# A nanobody against a barrier-to-autointegration factor-like protein from Amblyomma

A tryptophan at the very start of the target chain offers a large, flat ring for a binder to lean on. It lies in a loop, alongside a largely hydrophobic helical surface of this barrier-to-autointegration factor-like protein from Amblyomma. The binder is a 124-residue nanobody. All structures and changes in binding described here come from prediction, and none from measurement.

Target sequence (possibly one domain of the protein): MWRGAGGSNGSERHHSLGAVAERGSSRSHRVPCKYPCLEKPAMSTTSEKHRNFVSEPMGDKDVTDIAGIDGDLGTRMKDKGFDKAYIVVGKFLVTGRNRDEFIPWLKDVGGANDEQAEACFQCLNEYCREFC

Starting nanobody: QVQLVESGGGSVQAGGSLRLSCAASGSLSNVFMMAWFRQAPGKGREGVAVILKNGLKLDAVKGRFTISQDNAKNTLYLQMNSLKPEDTAMYYCAAFAYYSSSGSSYNTGIDSYWGQGTQVTVSS

The predicted pose of the binder on its target:
Amino acid sequence: MWRGAGGSNGSERHHSLGAVAERGSSRSHRVPCKYPCLEKPAMSTTSEKHRNFVSEPMGDKDVTDIAGIDGDLGTRMKDKGFDKAYIVVGKFLVTGRNRDEFIPWLKDVGGANDEQAEACFQCLNEYCREFC
Amino acid sequence: QVQLVESGGGSVQAGGSLRLSCAASGSLSNVFMMAWFRQAPGKGREGVAVILKNGLKLDAVKGRFTISQDNAKNTLYLQMNSLKPEDTAMYYCAAFAYYSSSGSSYNTGIDSYWGQGTQVTVSS
Repeated sequence: MWRGAGGSNGSERHHSLGAVAERGSSRSHRVPCKYPCLEKPAMSTTSEKHRNFVSEPMGDKDVTDIAGIDGDLGTRMKDKGFDKAYIVVGKFLVTGRNRDEFIPWLKDVGGANDEQAEACFQCLNEYCREFC
Repeated sequence: QVQLVESGGGSVQAGGSLRLSCAASGSLSNVFMMAWFRQAPGKGREGVAVILKNGLKLDAVKGRFTISQDNAKNTLYLQMNSLKPEDTAMYYCAAFAYYSSSGSSYNTGIDSYWGQGTQVTVSS
């Protein structure tokens, strides 16, 4: 008894390849560290948003509840029909949970940068380990 | 609880077509997503096509595979065209549903339900 909304045939592209995002800046010369120079990987650790998303069923959560997807990226994704977290999970599953397929798609559909795309991929990968 | 039964697999020459069916039964009202997955020998299971409760369809094979449904029969389909030897795999129907207990637990998980699979073999 399950029913799809829309109800009509449509063709849908699977892939749009976006341009490679440019990496962040490099530091000039060797620098004596007055502060901990070990902070660099902290931005790749799990965020509160990540932990919240993977800790419970996603339900009808908005796409912006996924780690790495801020309001601007989320708005661009909604313009393409990706307004709910479960839609993005569906795409992640169809890419085979493969970062080399998922991350380029996320960059193309919403213009995600490298940090956003990696955060989203890791969030979905952990979520699906528990719930997929 | 949801029961899924796949059918329609078989052997076909490269370039041929097959249509897989998945008959769904049981408590379907909480299903928010259905999908076809496949698993080739020695490989991980991968998603092939997804249909969502809002009607959105996603597939991984550049329009060669089309997911669809017949709500009157509670049946999910996968139309597979232009088949290639690399499409050889066991194909599984999956349904993803919310579950909840009324009042004894606020937090609900997602149940995944899987059929037994149907073999697709594509020869050169």

Numbering is sequential along each chain, without an antibody numbering scheme. In the starting model, binder V31 and K53 rest against that tryptophan, target W2. Binder F32 meets target M58 and Y86, while binder M33, V50, L52 and L58 cover the helical stretch from target I87 to V94. Framework residues F37 and G47 engage target L93, and CDR3 reaches target M58, G59 and L93. Each design is made from the best design so far and compared with it.

## K57R

K57R, in CDR2, comes out behind in the prediction. The lysine has no lasting contact with the target, and the arginine variant cannot be placed with confidence. Both side chains are positively charged, and the contacts do not explain the loss. The starting design stays.

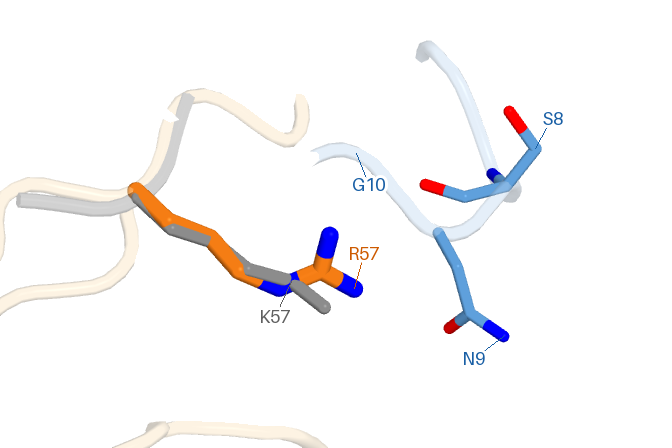
K57R laid onto the earlier pose near target S8, N9 and G10, with the old side chain gray, the new one orange and target residues blue. These views use one predicted model apiece and draw its polar contacts as dashes; some don't hold up in repeat predictions, and the text doesn't count them.

## F32Y/L52F

With F32Y in CDR1 and L52F in CDR2, the modelled interface improves greatly. Binder Y32 keeps the phenylalanine's contacts with target M58 and Y86. Binder L52 touches only target I87, whereas F52 spreads across Y86, I87 and G90. A glycine leaves a helix surface open, which plausibly suits a flat ring.

The nanobody also repositions: its M34 meets target M1 and W2, and its N71 forms a backbone hydrogen bond with M1. Neither substitution is tested alone, so they share the credit, and both are carried forward.

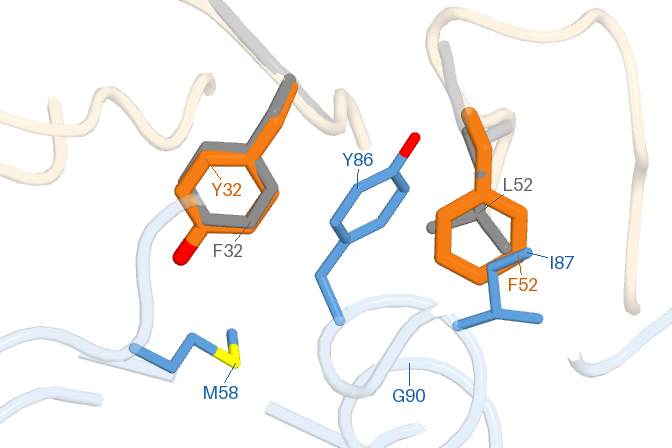
F32Y/L52F beside target M58, Y86, I87 and G90, with the old binder laid onto the new pose.

## F96L/S102R

The CDR3 pair F96L/S102R is predicted to weaken binding. Neither position holds a stable contact in the best design so far. Afterward, L96 grazes target L93 and R102 finds no partner. The altered pose adds contacts with target H14, G81 and F82, but separates binder F52 from target Y86 and binder A60 from target V94. Losing this helix packing may outweigh the additions, and the pair is dropped.

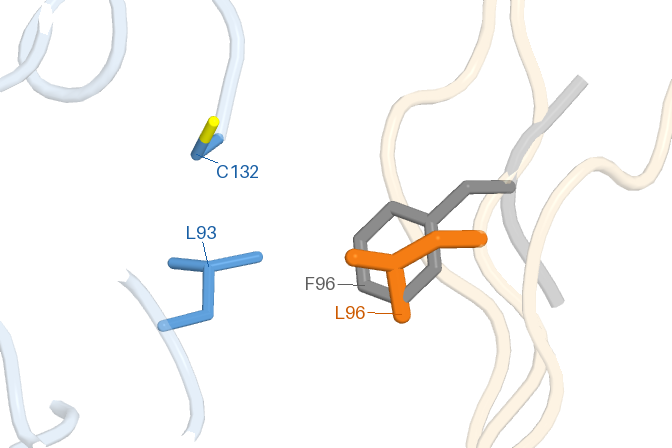
F96L with target L93 and C132.

## S101K/G109Q

S101K/G109Q leaves predicted binding about the same. Both CDR3 positions lack a consistent target contact before and after, although the pose moves. The longer polar side chains apparently find nothing to pair with, and neither is kept.

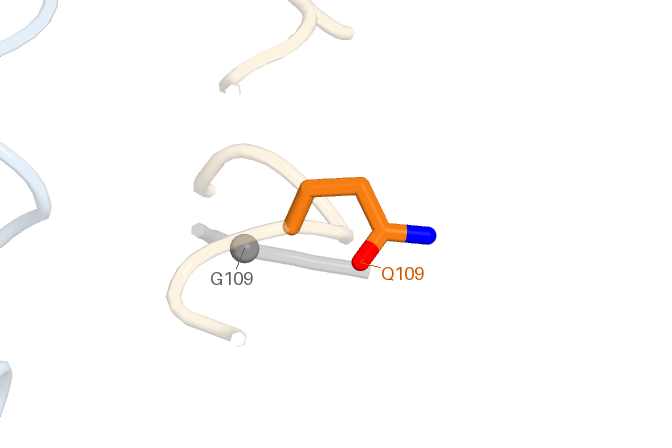
G109Q with the old binder laid onto the new pose and no target residue close enough to draw.

## G55R/I110Y

A large predicted loss follows G55R/I110Y. Binder G55 in CDR2 and I110 in CDR3 have no steady hold on the target beforehand, and the variant yields no reliable pose. Replacing glycine can strain a turn, and tyrosine needs more room than isoleucine, but the cause cannot be assigned. Both are discarded.

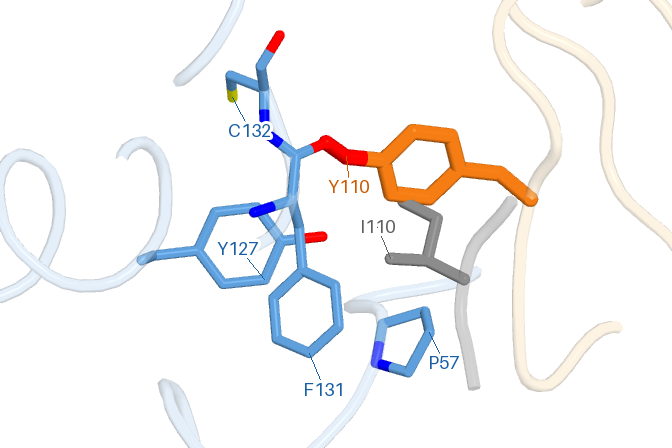
I110Y with target P57, Y127, F131 and C132.

## V50Y/I110L

V50Y/I110L comes out far behind in the prediction. Binder V50, in CDR2, fits against target G90 and V94, while I110 has no regular partner. The variant's placement is too uncertain to read new contacts. Tyrosine may be too bulky where valine lies close to the helix, though the change at 110 could also contribute. The pair is set aside.

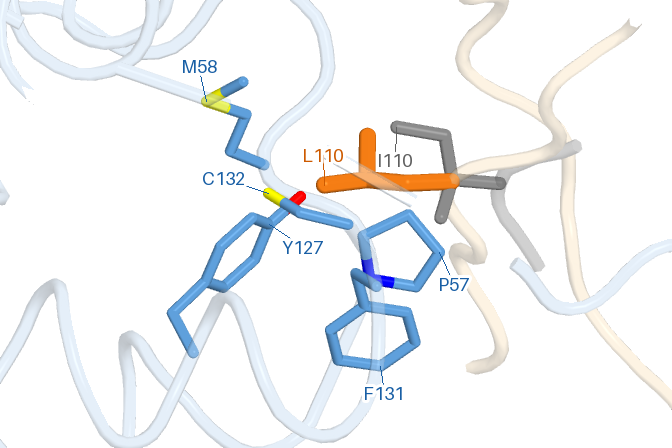
I110L laid onto the earlier pose near target P57, M58, Y127, F131 and C132.

## N107P

For N107P in CDR3, the predicted effect is negative. The asparagine makes no persistent contact, and the proline only brushes target P57. As the binder moves, its Q69 leaves target W2 and its N71 loses the backbone hydrogen bond with target M1. Proline restricts the backbone, and here it seems to favor a pose that gives up more than it gains. N107 stays.

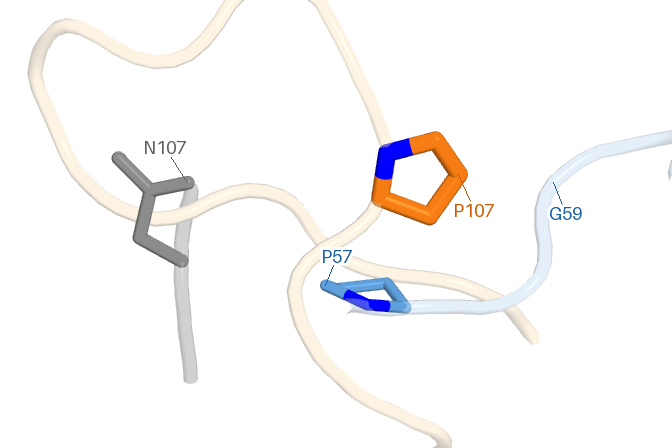
N107P beside target P57 and G59, with the old binder laid onto the new pose.

## K53R

K53R makes no appreciable difference to predicted binding. Lysine and arginine at this CDR2 position both lie against target W2, despite some movement of the pose. Either long, positive side chain can suit a tryptophan ring, which may explain the tie. The lysine is retained.

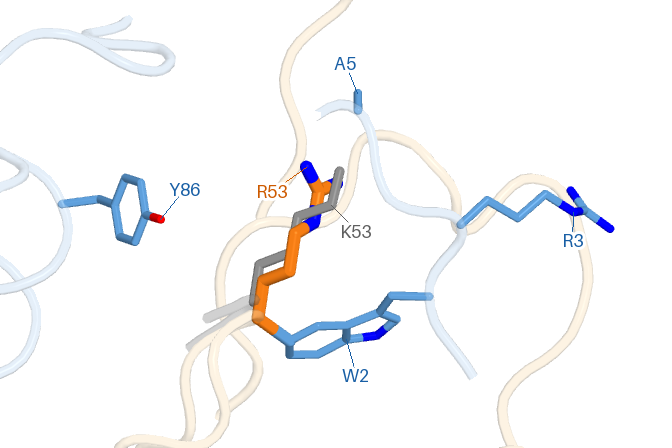
K53R with target W2, R3, A5 and Y86.

## S102D/S112Y

S102D/S112Y comes out roughly level in the prediction. Binder position 102 has no settled contact as serine or aspartate. Y112 just reaches target C132, which the serine does not, and the adjusted pose brings binder Y99 against target H14. These peripheral CDR3 contacts appear to add little, and the pair is not adopted.

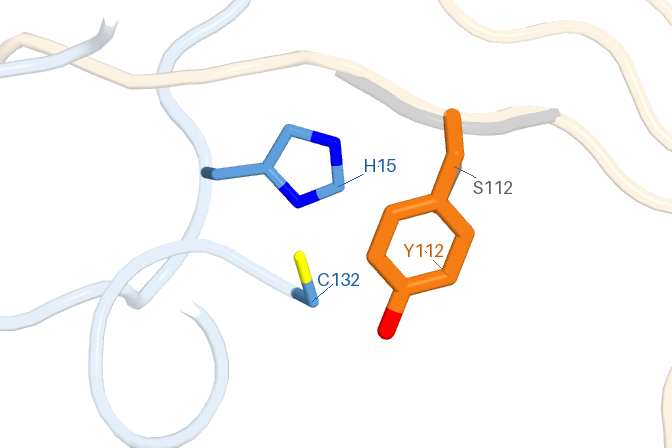
S112Y near target H15 and C132, with the old binder laid onto the new pose.

## Y32T/L56F

The modelled interface deteriorates with Y32T/L56F. In CDR2, F56 sits against target F82 and I87, where the leucine only skims G81 and I87. In CDR1, however, T32 gives up the tyrosine's packing on target M58 and Y86 for a faint contact with W2.

The pose changes, and binder V31, M34 and N71 lose interactions with target M1 and W2. Removing the ring at 32 is a plausible cause, though it is not isolated. Neither substitution is kept.

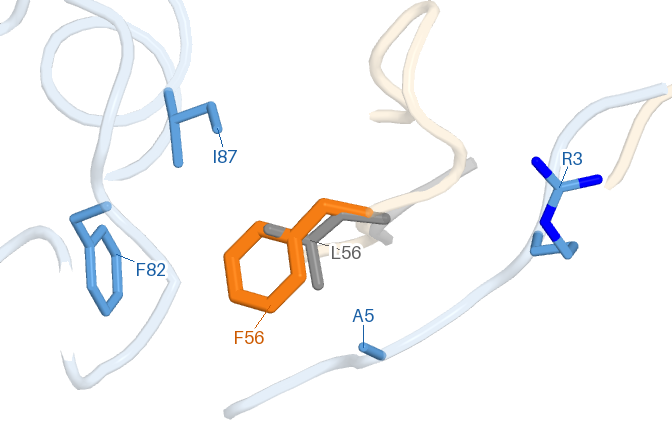
L56F near target R3, A5, F82 and I87, with the old binder laid onto the new pose.

## I110D/D111E

I110D/D111E is predicted to strengthen binding by a wide margin. Neither original CDR3 residue has a stable target contact. In the new pose D110 rests on target P57, while E111 remains unengaged. A short carboxylate may suit the exposed backbone of this target loop better than a hydrophobic side chain does. Still, the new contact alone hardly explains so large a change, and the two effects cannot be separated. The pair joins F32Y/L52F in the best design so far.

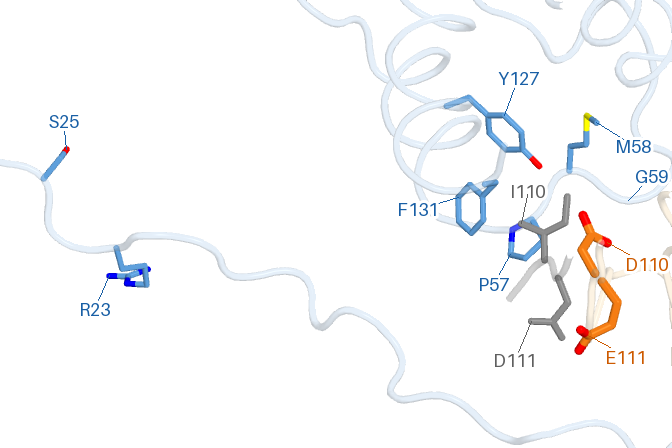
I110D/D111E with target R23, S25, P57, M58, G59, Y127 and F131.

## F52W/S102H

The predicted effect of F52W/S102H is strongly negative. Binder F52 covers target Y86, I87 and G90, while S102 has no fixed partner. No trustworthy pose emerges for the variant. Tryptophan's larger ring system may overfill a space that fits phenylalanine, although a role for the histidine is not excluded. Both are dropped.

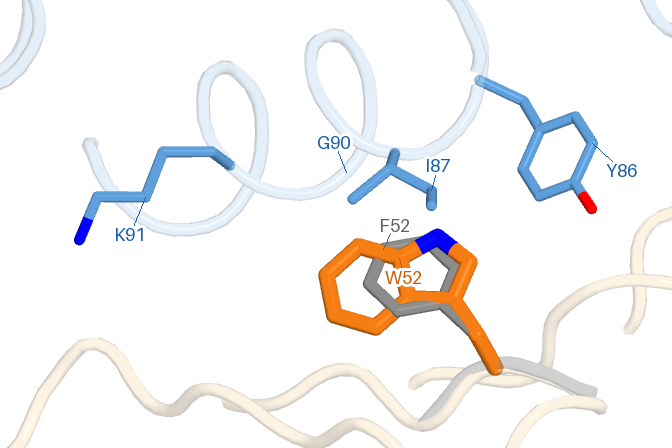
F52W laid onto the earlier pose beside target Y86, I87, G90 and K91.

## Y98F/D110G

Predicted binding holds about steady with Y98F/D110G. Binder Y98, in CDR3, lies against target G59 and D60. In a rearranged pose, F98 instead packs among target M58, Y86, V89, Y127 and C132, and its backbone hydrogen-bonds to that of G59. Binder Y32 adds contacts with target G59 and D60, and binder M33 with target V89.

Meanwhile, G110 loses the aspartate's contact with target P57. The new hydrophobic packing may offset that loss, but the design is not carried forward.

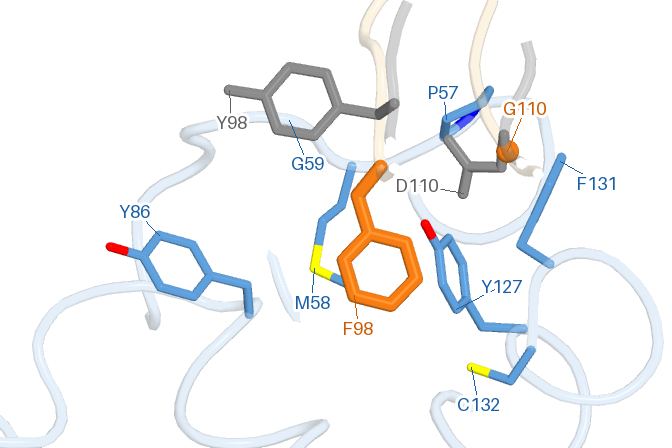
Y98F/D110G with the old binder laid onto the new pose, among target P57, M58, G59, Y86, Y127, F131 and C132.

## Y98F/S102G

Y98F/S102G brings neither a clear predicted gain nor a loss. With binder D110 present, F98 keeps the tyrosine's contacts with target G59 and D60, though the pose moves. Position 102 remains without a partner. The tyrosine hydroxyl therefore seems dispensable, and the more extensive packing of F98 probably depends on the glycine at 110. The best design so far is unchanged.

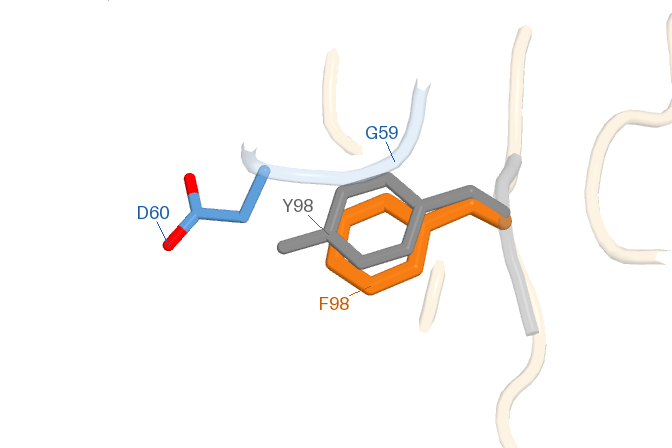
Y98F beside target G59 and D60, with the old binder laid onto the new pose.

## N30G/Y99S

N30G/Y99S is predicted to weaken binding. In CDR1, glycine removes a marginal contact between binder N30 and target G6. In CDR3, neither Y99 nor S99 holds on to the target. The pose moves, perhaps because smaller residues loosen the loops, but the contacts say little about why it fares worse. The pair is not kept.

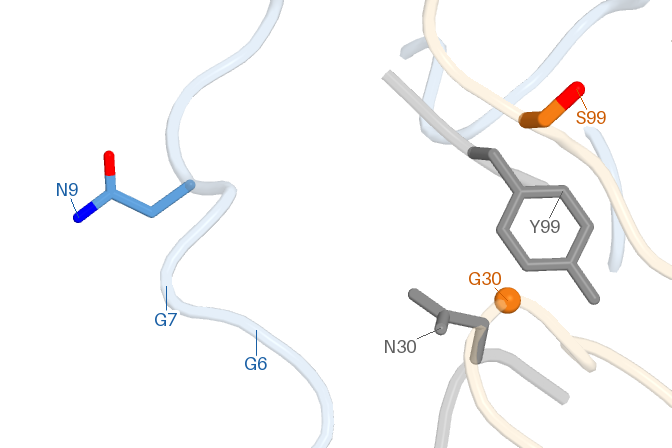
N30G/Y99S with target G6, G7 and N9.

## N107P on the I110D/D111E background

N107P, now made alongside D110 and E111, gives a predicted gain. Here binder N107 already rests on target P57, and proline extends the contact to G59. The pose adjusts, and binder N74 gains a hydrogen bond to the backbone of target M1.

The same substitution gives a predicted loss when position 107 starts without a contact. This suggests that proline helps once the loop is already seated against the target. It is carried forward.

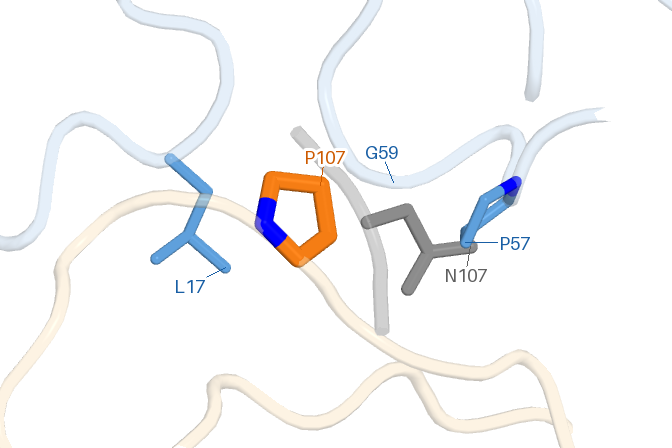
N107P near target L17, P57 and G59, with the old binder laid onto the new pose.

## What the target wants from a binder

The best design overall is F32Y/L52F/N107P/I110D/D111E. It comes out far ahead of the start in the prediction, and its interface is modelled with confidence.

Final nanobody: QVQLVESGGGSVQAGGSLRLSCAASGSLSNVYMMAWFRQAPGKGREGVAVIFKNGLKLDAVKGRFTISQDNAKNTLYLQMNSLKPEDTAMYYCAAFAYYSSSGSSYPTGDESYWGQGTQVTVSS

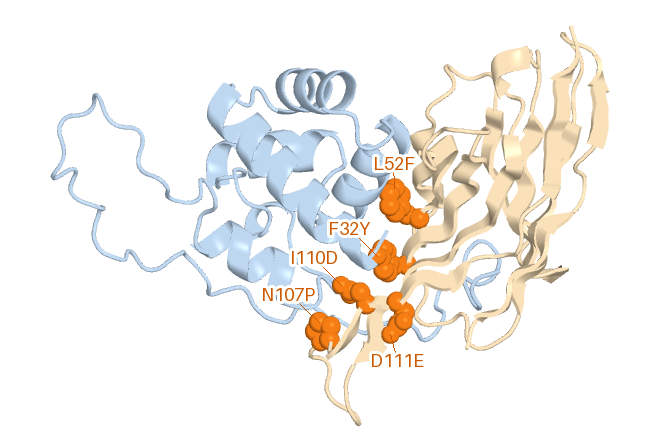
The whole final complex, with the target pale blue, the binder pale orange and side chains that differ from the start as orange spheres.

On the target's helical surface, the predictions favor close hydrophobic packing: an aromatic residue at binder 32 against target M58 and Y86, phenylalanine at 52 across Y86, I87 and G90, and a compact valine at 50 against G90 and V94. Binder M33, L56, L58 and A60 extend this patch, while F37 and the G47 backbone hold target L93.

At target M1 and W2, the models favor packing from binder V31, M34, Q69 and a lysine or arginine at 53, with hydrogen bonds from V31, N71 and N74.

At the target loop from P57 to D60, they favor tyrosine or phenylalanine at binder 98, and proline at 107 in the company of D110 and E111. In the final model, D110 packs against target P57, M58 and F131 and hydrogen-bonds to Y127 and the backbone of M58 and G59, a good fit for a short polar side chain.

The predictions argue against tyrosine at binder 50, tryptophan at 52, threonine at 32 and tyrosine or leucine at 110, although each is seen only in a pair. They also disfavor arginine at 57, and poses that trade the hold on target M1, W2 or Y86 for contacts at the rim.